Mutating a minibinder against a Bacteroidota acyl carrier protein

Target, acyl carrier protein from Bacteroidota: MESFLEKIKEALEIEDRDISMNDSFKDYDEWDSLNRLSLIVMIDEEYGVQIAEDKMNTCVSLMDLYEEIQKMK

Starting minibinder: MSEIFAVGALRKALEYVFEEIQELREGLGEGEDAKAEDYRKELEALRDLLEKLKNNPRIREKARPIIEYYEKRVEELLSQ

Folding the sequences together gives this model.
């Protein structure tokens, strides 16, 4: 979980604050199409999982996303 | 053997990303250094992402011309 948040921060280029598993990541100011694509690429690189766009669309929190990734591993 | 993207999906994703970045430029007033820096940062982030895609072993060879096209577009814009 801790390293997941660090990877999220790297993918979204968030360096000036901490983030939480309970955050609604699609509400971040940094959320845009570039960072969505970066996130998909990061998840493939770090977890070997190709998360589908419609799966990501159903996730609300970073915890939701993490649980989907673990289920697909 | 799983592919990270279908070629058409990657083309559409990069098109959206590039258009969003170009909207930052169109929203700039003249001489706005802070906004120009944000635009440049987004171009650099896209360049870094394209490099990751190019080196990803699950990328299809048919996708490489698309990646290279956007790499060229980004480098041209960064050189200005």
């Amino acid at each position: 979980m801790e390293s997941f948040l660090e990877k999220i921060k790297e993918a979204l280029e968030i360096e000036d604050r901490d983030i939480s598993m309970n955050d609604s990541f699609k509400d971040y100011d940094e959320w845009d199409s570039l960072n969505r694509l970066s996130l998909i690429v990061m998840i493939d690189e770090e977890y070997g999982v190709q998360i589908a766009e419609d799966k990501m669309n159903t996730c609300v929190s970073l915890m939701d996303l993490y649980e989907e990734i673990q289920k697909m591993k | 053997m799983s592919e990270i993207f279908a070629v058409g999906a990657l083309r559409k994703a990069l098109e959206y990303v590039f258009e969003e970045i170009q909207e930052l430029r169109e929203g700039l007033g003249e001489g706005e250094d802070a906004k120009a820096e944000d635009y440049r940062k987004e171009l650099e982030a896209l360049r870094d992402l394209l490099e990751k895609l190019k080196n990803n072993p699950r990328i299809r060879e048919k996708a490489r011309p698309i990646i290279e096209y956007y790499e060229k577009r980004v480098e041209e814009l960064l050189s200005q």

The structures here are computer models, and every effect on binding is predicted from them rather than measured.

The first step makes S2N and N56H in the starting design, our initial template. Binder Ser2 grazes target Gln50, while Asn56 hydrogen-bonds to target Asp44. Engineered into the template, the mutations are predicted to loosen binding. No reliable pose emerges, so we cannot say which is responsible, and neither is kept.

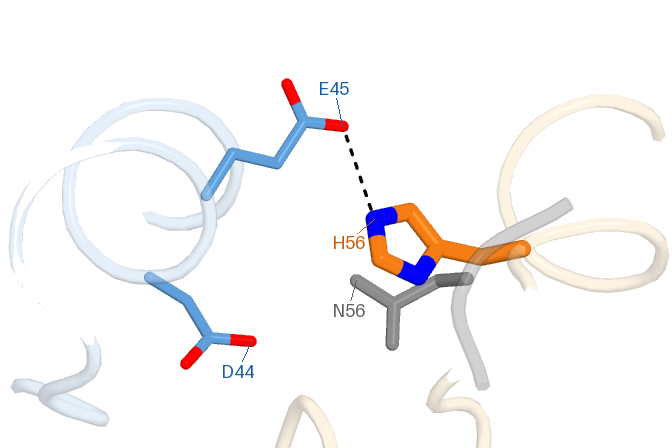
N56H beside target Asp44 and Glu45, with the old side chain gray, the new one orange and target residues blue. In every panel, a dashed line is a polar contact in that particular model; the text counts only contacts that most of the models share.

Next come E3R and V17Y. Binder Glu3 brushes target Gln50, and Val17, in the first helix, rests against target Ser33 and Leu34. With both in place, the binder is expected to underperform the template, which stays. Again the docking is uncertain. A tyrosine ring may be too large for the valine's space, but that is a guess.

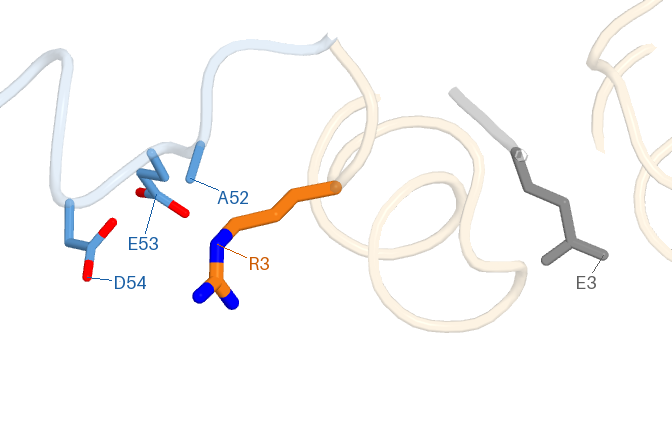
E3R laid onto the earlier design's pose, near target Ala52, Glu53 and Asp54.

E3Y revisits that glutamate, together with I4M at a loop residue lying against target Val41 and Asp44. The predicted effect on binding is essentially nil, and the template stands. Both new residues make backbone hydrogen bonds to target Gln50, and binder Arg58 gains one to the Asp44 backbone, but Met4 gives up Val41. The gains and the loss may cancel.

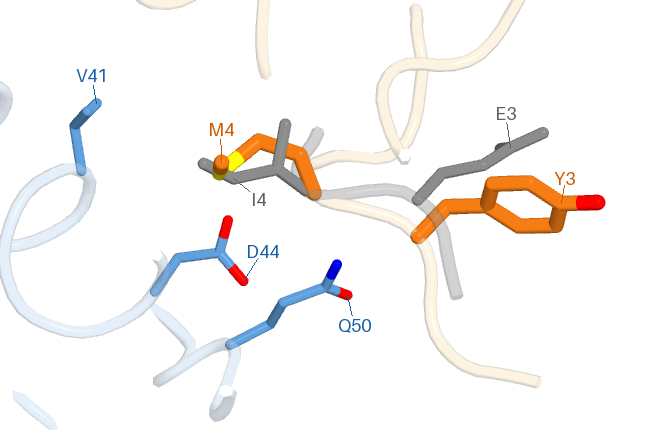
I4M and E3Y with target Val41, Asp44 and Gln50.

K52R alters a lysine in the binder's second helix that leans on target Val41. Predicted binding after this mutation is stronger, and the variant becomes the template. Arg52 forms a salt bridge with target Glu45 and a hydrogen bond to target Ser38. Since the charge is unchanged, the benefit probably comes from the longer reach and broader hydrogen-bonding surface of the guanidinium group.

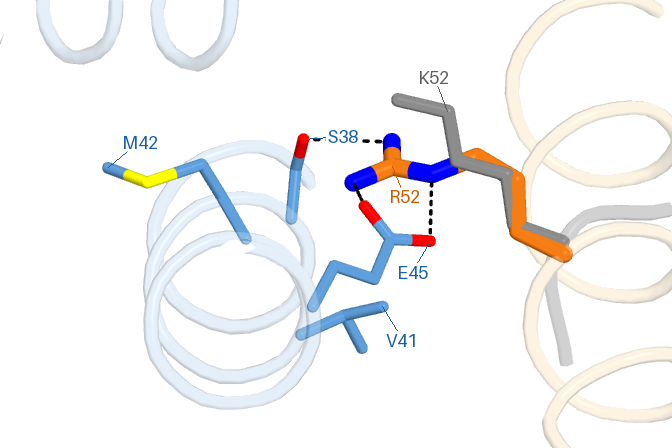
K52R among target Ser38, Val41, Met42 and Glu45.

The following step combines M1S and A45K. Binder Met1 has no persistent contact, and Ala45, in the second helix, only skims target Glu13 and Leu34. Against the template, the pair is computed to bind more strongly, so both are carried forward. Lys45 lies along those same target residues and forms a salt bridge with Glu13, while Ser1 brushes target Ala52 and binder Arg52 loses its bond to Ser38. Lysine, with a greasy stem and a charged tip, is the likelier contributor, though it is not tested alone.

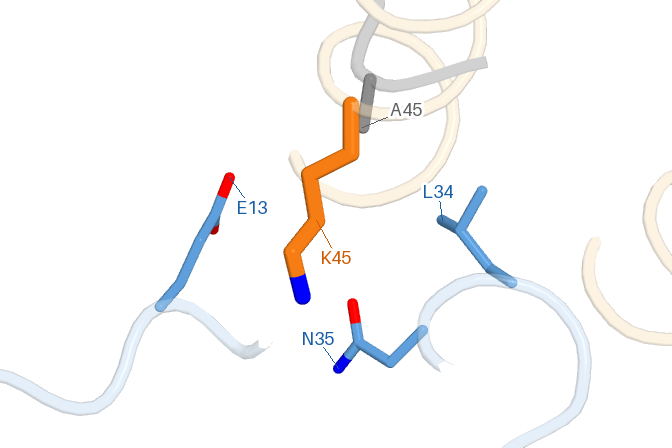
A45K with target Glu13, Leu34 and Asn35.

S2P and R58Y change two binder loop residues: Ser2, now without a regular partner, and Arg58, which is salt-bridged to target Asp44. Introduced into the template, they loosen modelled binding and are dropped. Pro2 and Tyr58 make only glancing contact, with target Gln50 and Asp44 respectively. The missing salt bridge is a plausible cost, although proline also constrains the backbone.

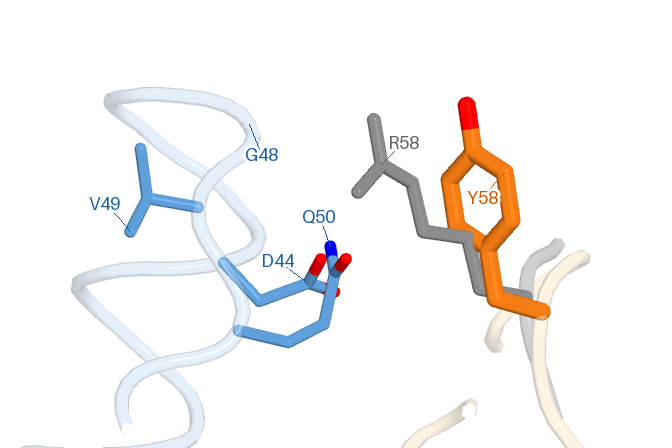
R58Y near target Asp44, Gly48, Val49 and Gln50.

Y16D replaces a tyrosine in the binder's first helix that just reaches target Ser33. With it in place, the binder is predicted to match the template, which is retained. Asp16 touches Ser33 just as lightly. Swapping a ring for a small acid to so little effect suggests a position at the rim of the interface.

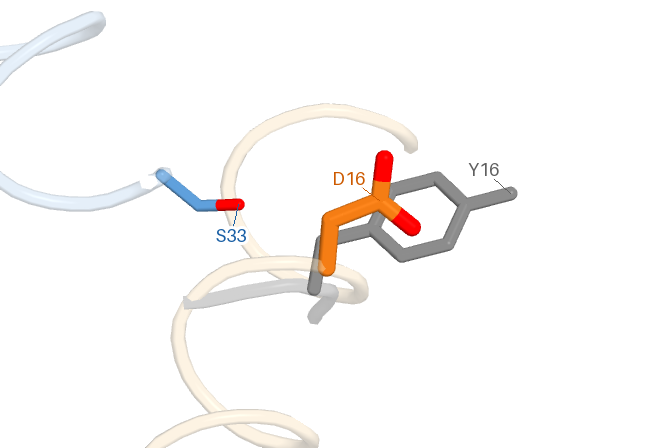
Y16D next to target Ser33.

Then come E3N and N56S, at the binder glutamate grazing target Gln50 and the asparagine bonded to target Asp44. Their computed effect on binding is favorable, and both join the template. Ser56 keeps the Asp44 hydrogen bond, and Asn3 lightly touches target Gln50 and Ala52. Binder Ser2 now pairs backbone to backbone with target Glu53, Ile4 also meets Glu53, and binder Glu42 settles against target Leu34. Removing a negative charge may let the N-terminus approach this acidic stretch, but the two mutations are not separated.

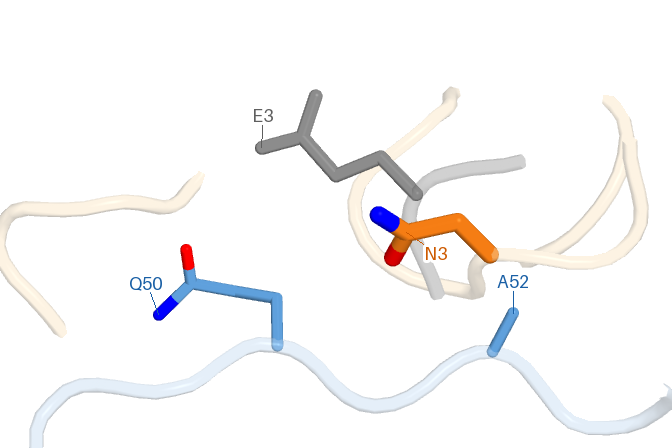
E3N beside target Gln50 and Ala52.

Y16W and E20D both sit in the first helix. Binder Tyr16 now rests on target Ser33, and Glu20 hydrogen-bonds to that serine's side chain and backbone, close to the like charge of target Asp32. Predicted binding afterward is about the same, so neither is adopted. Trp16 stays on Ser33, and Asp20 keeps the side-chain bond while losing the backbone bond and the close approach to Asp32, perhaps an even trade. Binder Val17 gains target Leu37 as Ile4 leaves target Glu53.

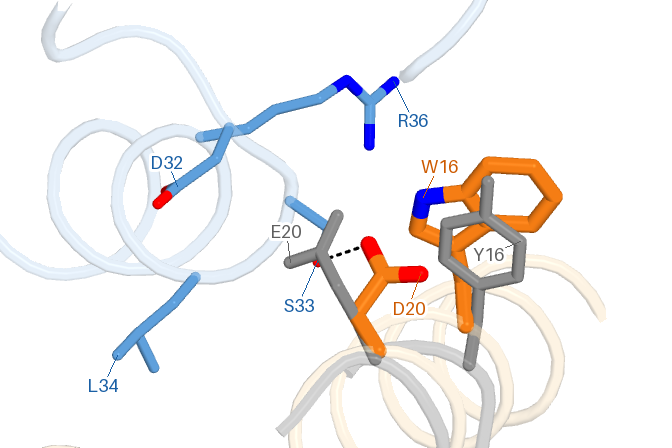
E20D and Y16W with target Asp32, Ser33, Leu34 and Arg36.

The next step pairs A13V, at a binder alanine just within reach of target Glu53, with E20H at the glutamate bonded to target Ser33. Compared with the template, the variant is predicted to be equivalent and is set aside. Val13 skims target Leu37 and Glu53, and Val17 again picks up Leu37. His20 lies against target Asp32 without the Ser33 bonds, so those bonds seem dispensable, at least when the repulsion goes too.

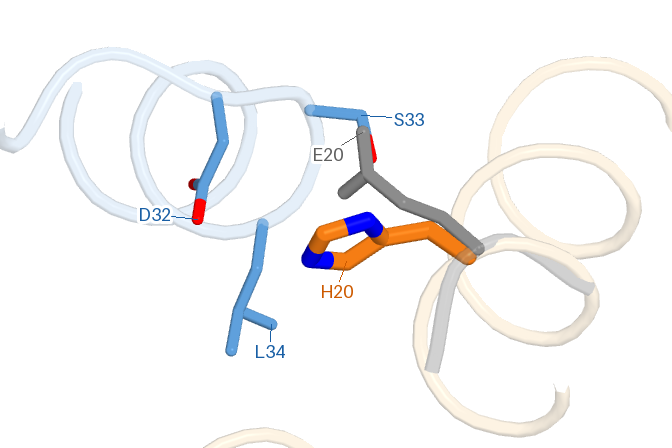
E20H with target Asp32, Ser33 and Leu34.

I4E and K35E follow. Binder Ile4 sits against target Ile40 and Glu53, whereas Lys35 has no lasting target contact. Built into the template, the mutations are expected to weaken binding and are discarded. Neither glutamate finds a partner. Binder Leu14 and Val17 gain target Leu37, but Ser2 loses its backbone pairing, Phe5 leaves target Asp44, and Lys45 loses a hydrogen bond to the backbone of target Ala11. Lost packing and added negative charge facing an acidic target could both contribute.

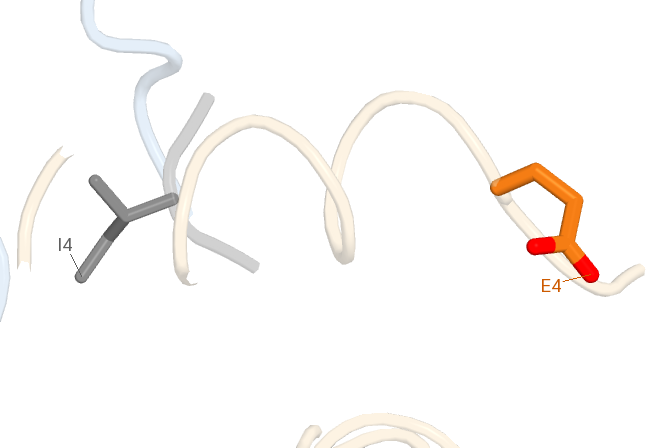
I4E, with the old binder laid onto the new pose and no target residue close enough to draw.

I4L changes the same isoleucine, alongside R58K. Binder Arg58 lies across target Asp44 and Gln50 and makes its salt bridge to the former. With these in place, the binder is predicted to fall far short of the template, which stays. Yet Leu4 contacts target Leu37 and Ile40, and Lys58 keeps the salt bridge and Gln50 while bonding to the backbone of target Gly48. Some packing goes, at target Asp44 and between binder Arg52 and target Glu45, but the contacts hardly explain so large a drop.

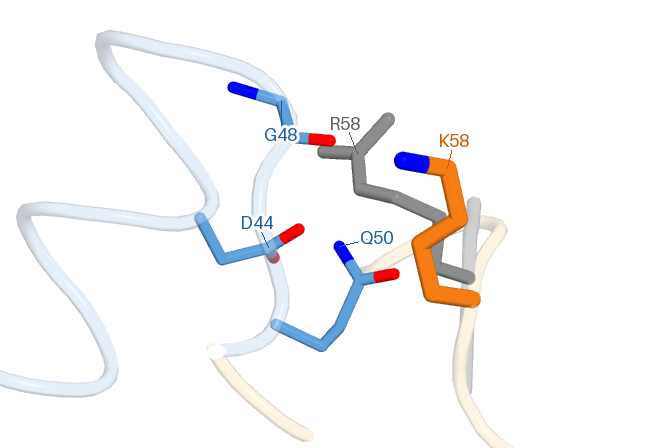
R58K with target Asp44, Gly48 and Gln50.

In L49A and S56V, the residues replaced are a second-helix leucine nestled among target Leu34, Leu37, Ser38 and Val41, and the serine bonded to target Asp44. The predicted effect is strongly unfavorable, and neither is kept. No dependable pose is found. Alanine would presumably leave a cavity over the hydrophobic patch, and valine has no hydroxyl to offer Asp44; either could be costly.

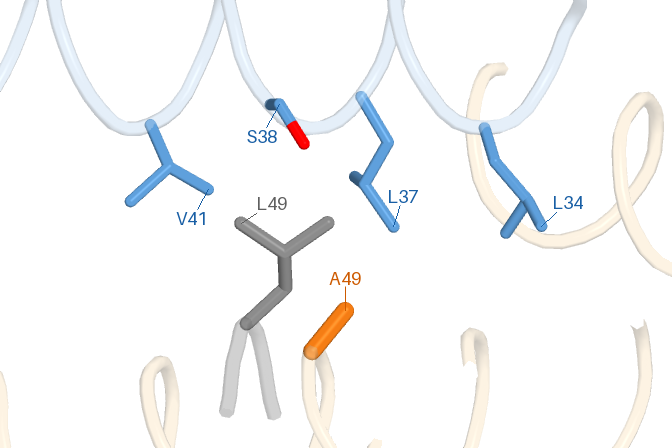
L49A with target Leu34, Leu37, Ser38 and Val41.

L46W and R58S alter the binder leucine resting on target Leu34 and the arginine paired with target Asp44. Modelled binding after these mutations is weaker, leaving the template unchanged. Trp46 still meets Leu34, and Ser58 hydrogen-bonds to target Asp44 and Gln50. Binder Ile4 and Phe5 gain hydrophobic contacts, while Arg52 loses packing on target Glu45. Neutral hydrogen bonds may be a poor substitute for the arginine, though the tryptophan's bulk could also matter.

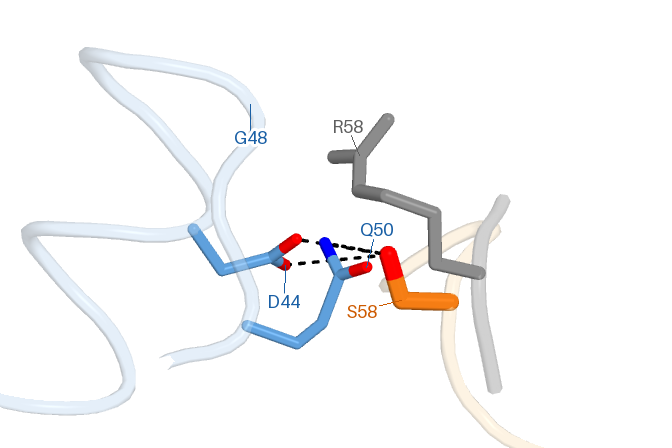
R58S with target Asp44, Gly48 and Gln50.

L46I and L53F change two leucines of the second helix, which cover target Leu34 and Val41 respectively. Relative to the template, predicted binding is much weaker, and both are dropped. Ile46 scarcely reaches Leu34, Phe53 spreads over target Val41, Asp44 and Gln50, and the binder shifts. Although binder Phe5 gains target Ala52, Ser2 and Ile4 lose their holds on the target. Shape, and not just hydrophobicity, appears to matter along this helix.

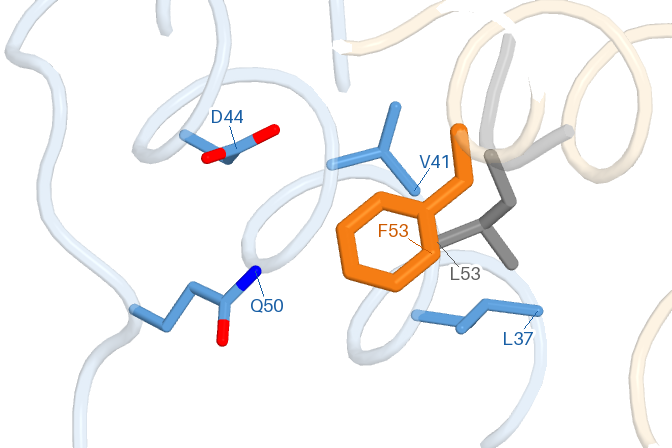
L53F with target Leu37, Val41, Asp44 and Gln50.

Next are A13Q and E42R. Binder Ala13 grazes target Glu53, and Glu42, in the second helix, rests on target Leu34 near the like-charged Asp32. Engineered into the template, the pair is predicted to tighten binding and is carried forward. Arg42 keeps Leu34 and forms a salt bridge with Asp32, while Gln13 only brushes target Arg36 and Glu53. Binder Ser1 bonds to target Asp54, Asn3 settles on target Ala52, and Ile4 trades Glu53 for Leu37. Turning repulsion into attraction is the natural explanation, though Gln13 may contribute.

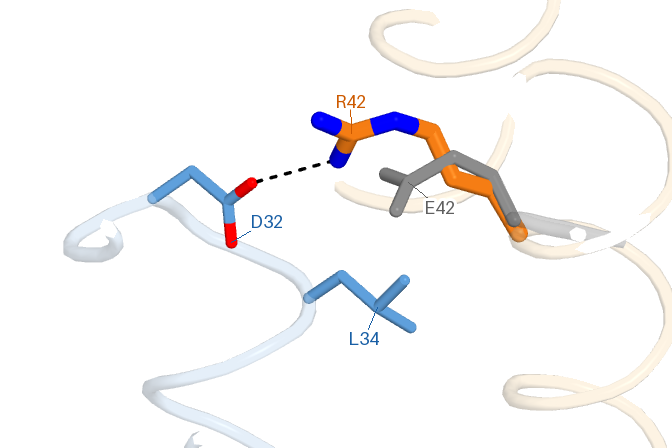
E42R with target Asp32 and Leu34.

S2T and L53N replace the binder serine whose backbone pairs with target Glu53 and the leucine over target Val41. With them in place, the binder is expected to underperform the template badly, so they are left behind. The model cannot place it with confidence. I suspect the polar asparagine suits Val41 poorly, but the branched threonine could also disturb the backbone pairing.

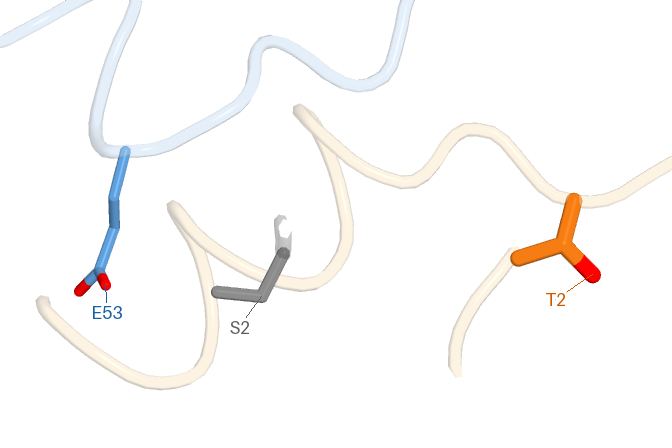
S2T laid onto the earlier design's pose, beside target Glu53.

I4E is tried again, now with A9E. Binder Ile4 lies on target Leu37 and Ile40, while Ala9 has no consistent contact. The computed effect on binding is about neutral, and the template is retained. Glu4 makes a backbone hydrogen bond to target Gln50. Glu9 meets target Ala52 and bonds to the backbone of target Glu53, despite their like charges, as binder residues 1 to 3 lose their grip. The new contacts may compensate, so isoleucine at position 4 is evidently not always required.

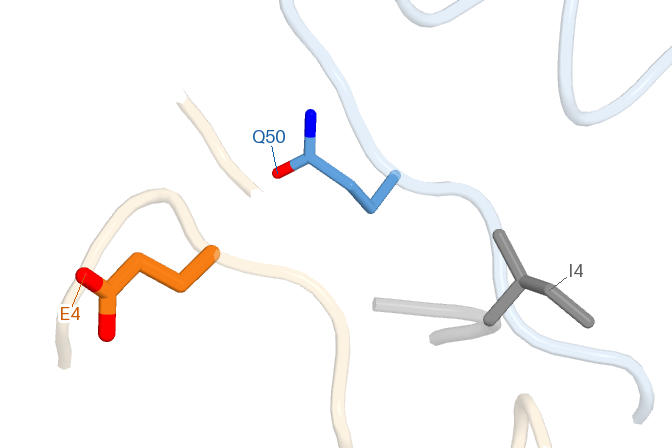
I4E near target Gln50, with the old binder laid onto the new pose.

The best design therefore carries M1S, E3N, A13Q, E42R, A45K, K52R and N56S. Its interface is modelled with confidence, and it is predicted to bind far better than the starting design.

Its sequence is: SSNIFAVGALRKQLEYVFEEIQELREGLGEGEDAKAEDYRKRLEKLRDLLERLKNSPRIREKARPIIEYYEKRVEELLSQ

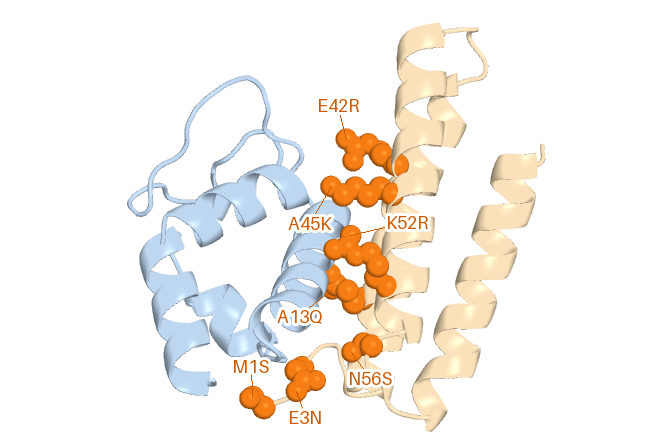
The whole final complex, with the target pale blue, the binder pale orange and side chains that differ from the start as orange spheres.

For this target, the predictions favor a closely fitted hydrophobic center ringed by positive charge. Binder Val17, Leu46, Leu49 and Leu53 cover the target helix bearing Leu34, Leu37 and Val41, with Ile4 extending the cover to Ile40. Around them, long basic side chains meet the target's acids: Arg42 with Asp32, Lys45 with Glu13, Arg52 with Glu45 and Arg58 with Asp44. At binder position 56 a small hydrogen-bond donor seems to suit Asp44, and short polar residues at the N-terminus lie along target Ala52 to Asp54. Binder positions 16 and 20 look forgiving.

The predictions argue against shrinking, enlarging or making polar the central aliphatic residues, against replacing Arg58, even with lysine, and against an acid at binder position 42. Those warnings rest on paired mutations, so the share of each residue remains an inference.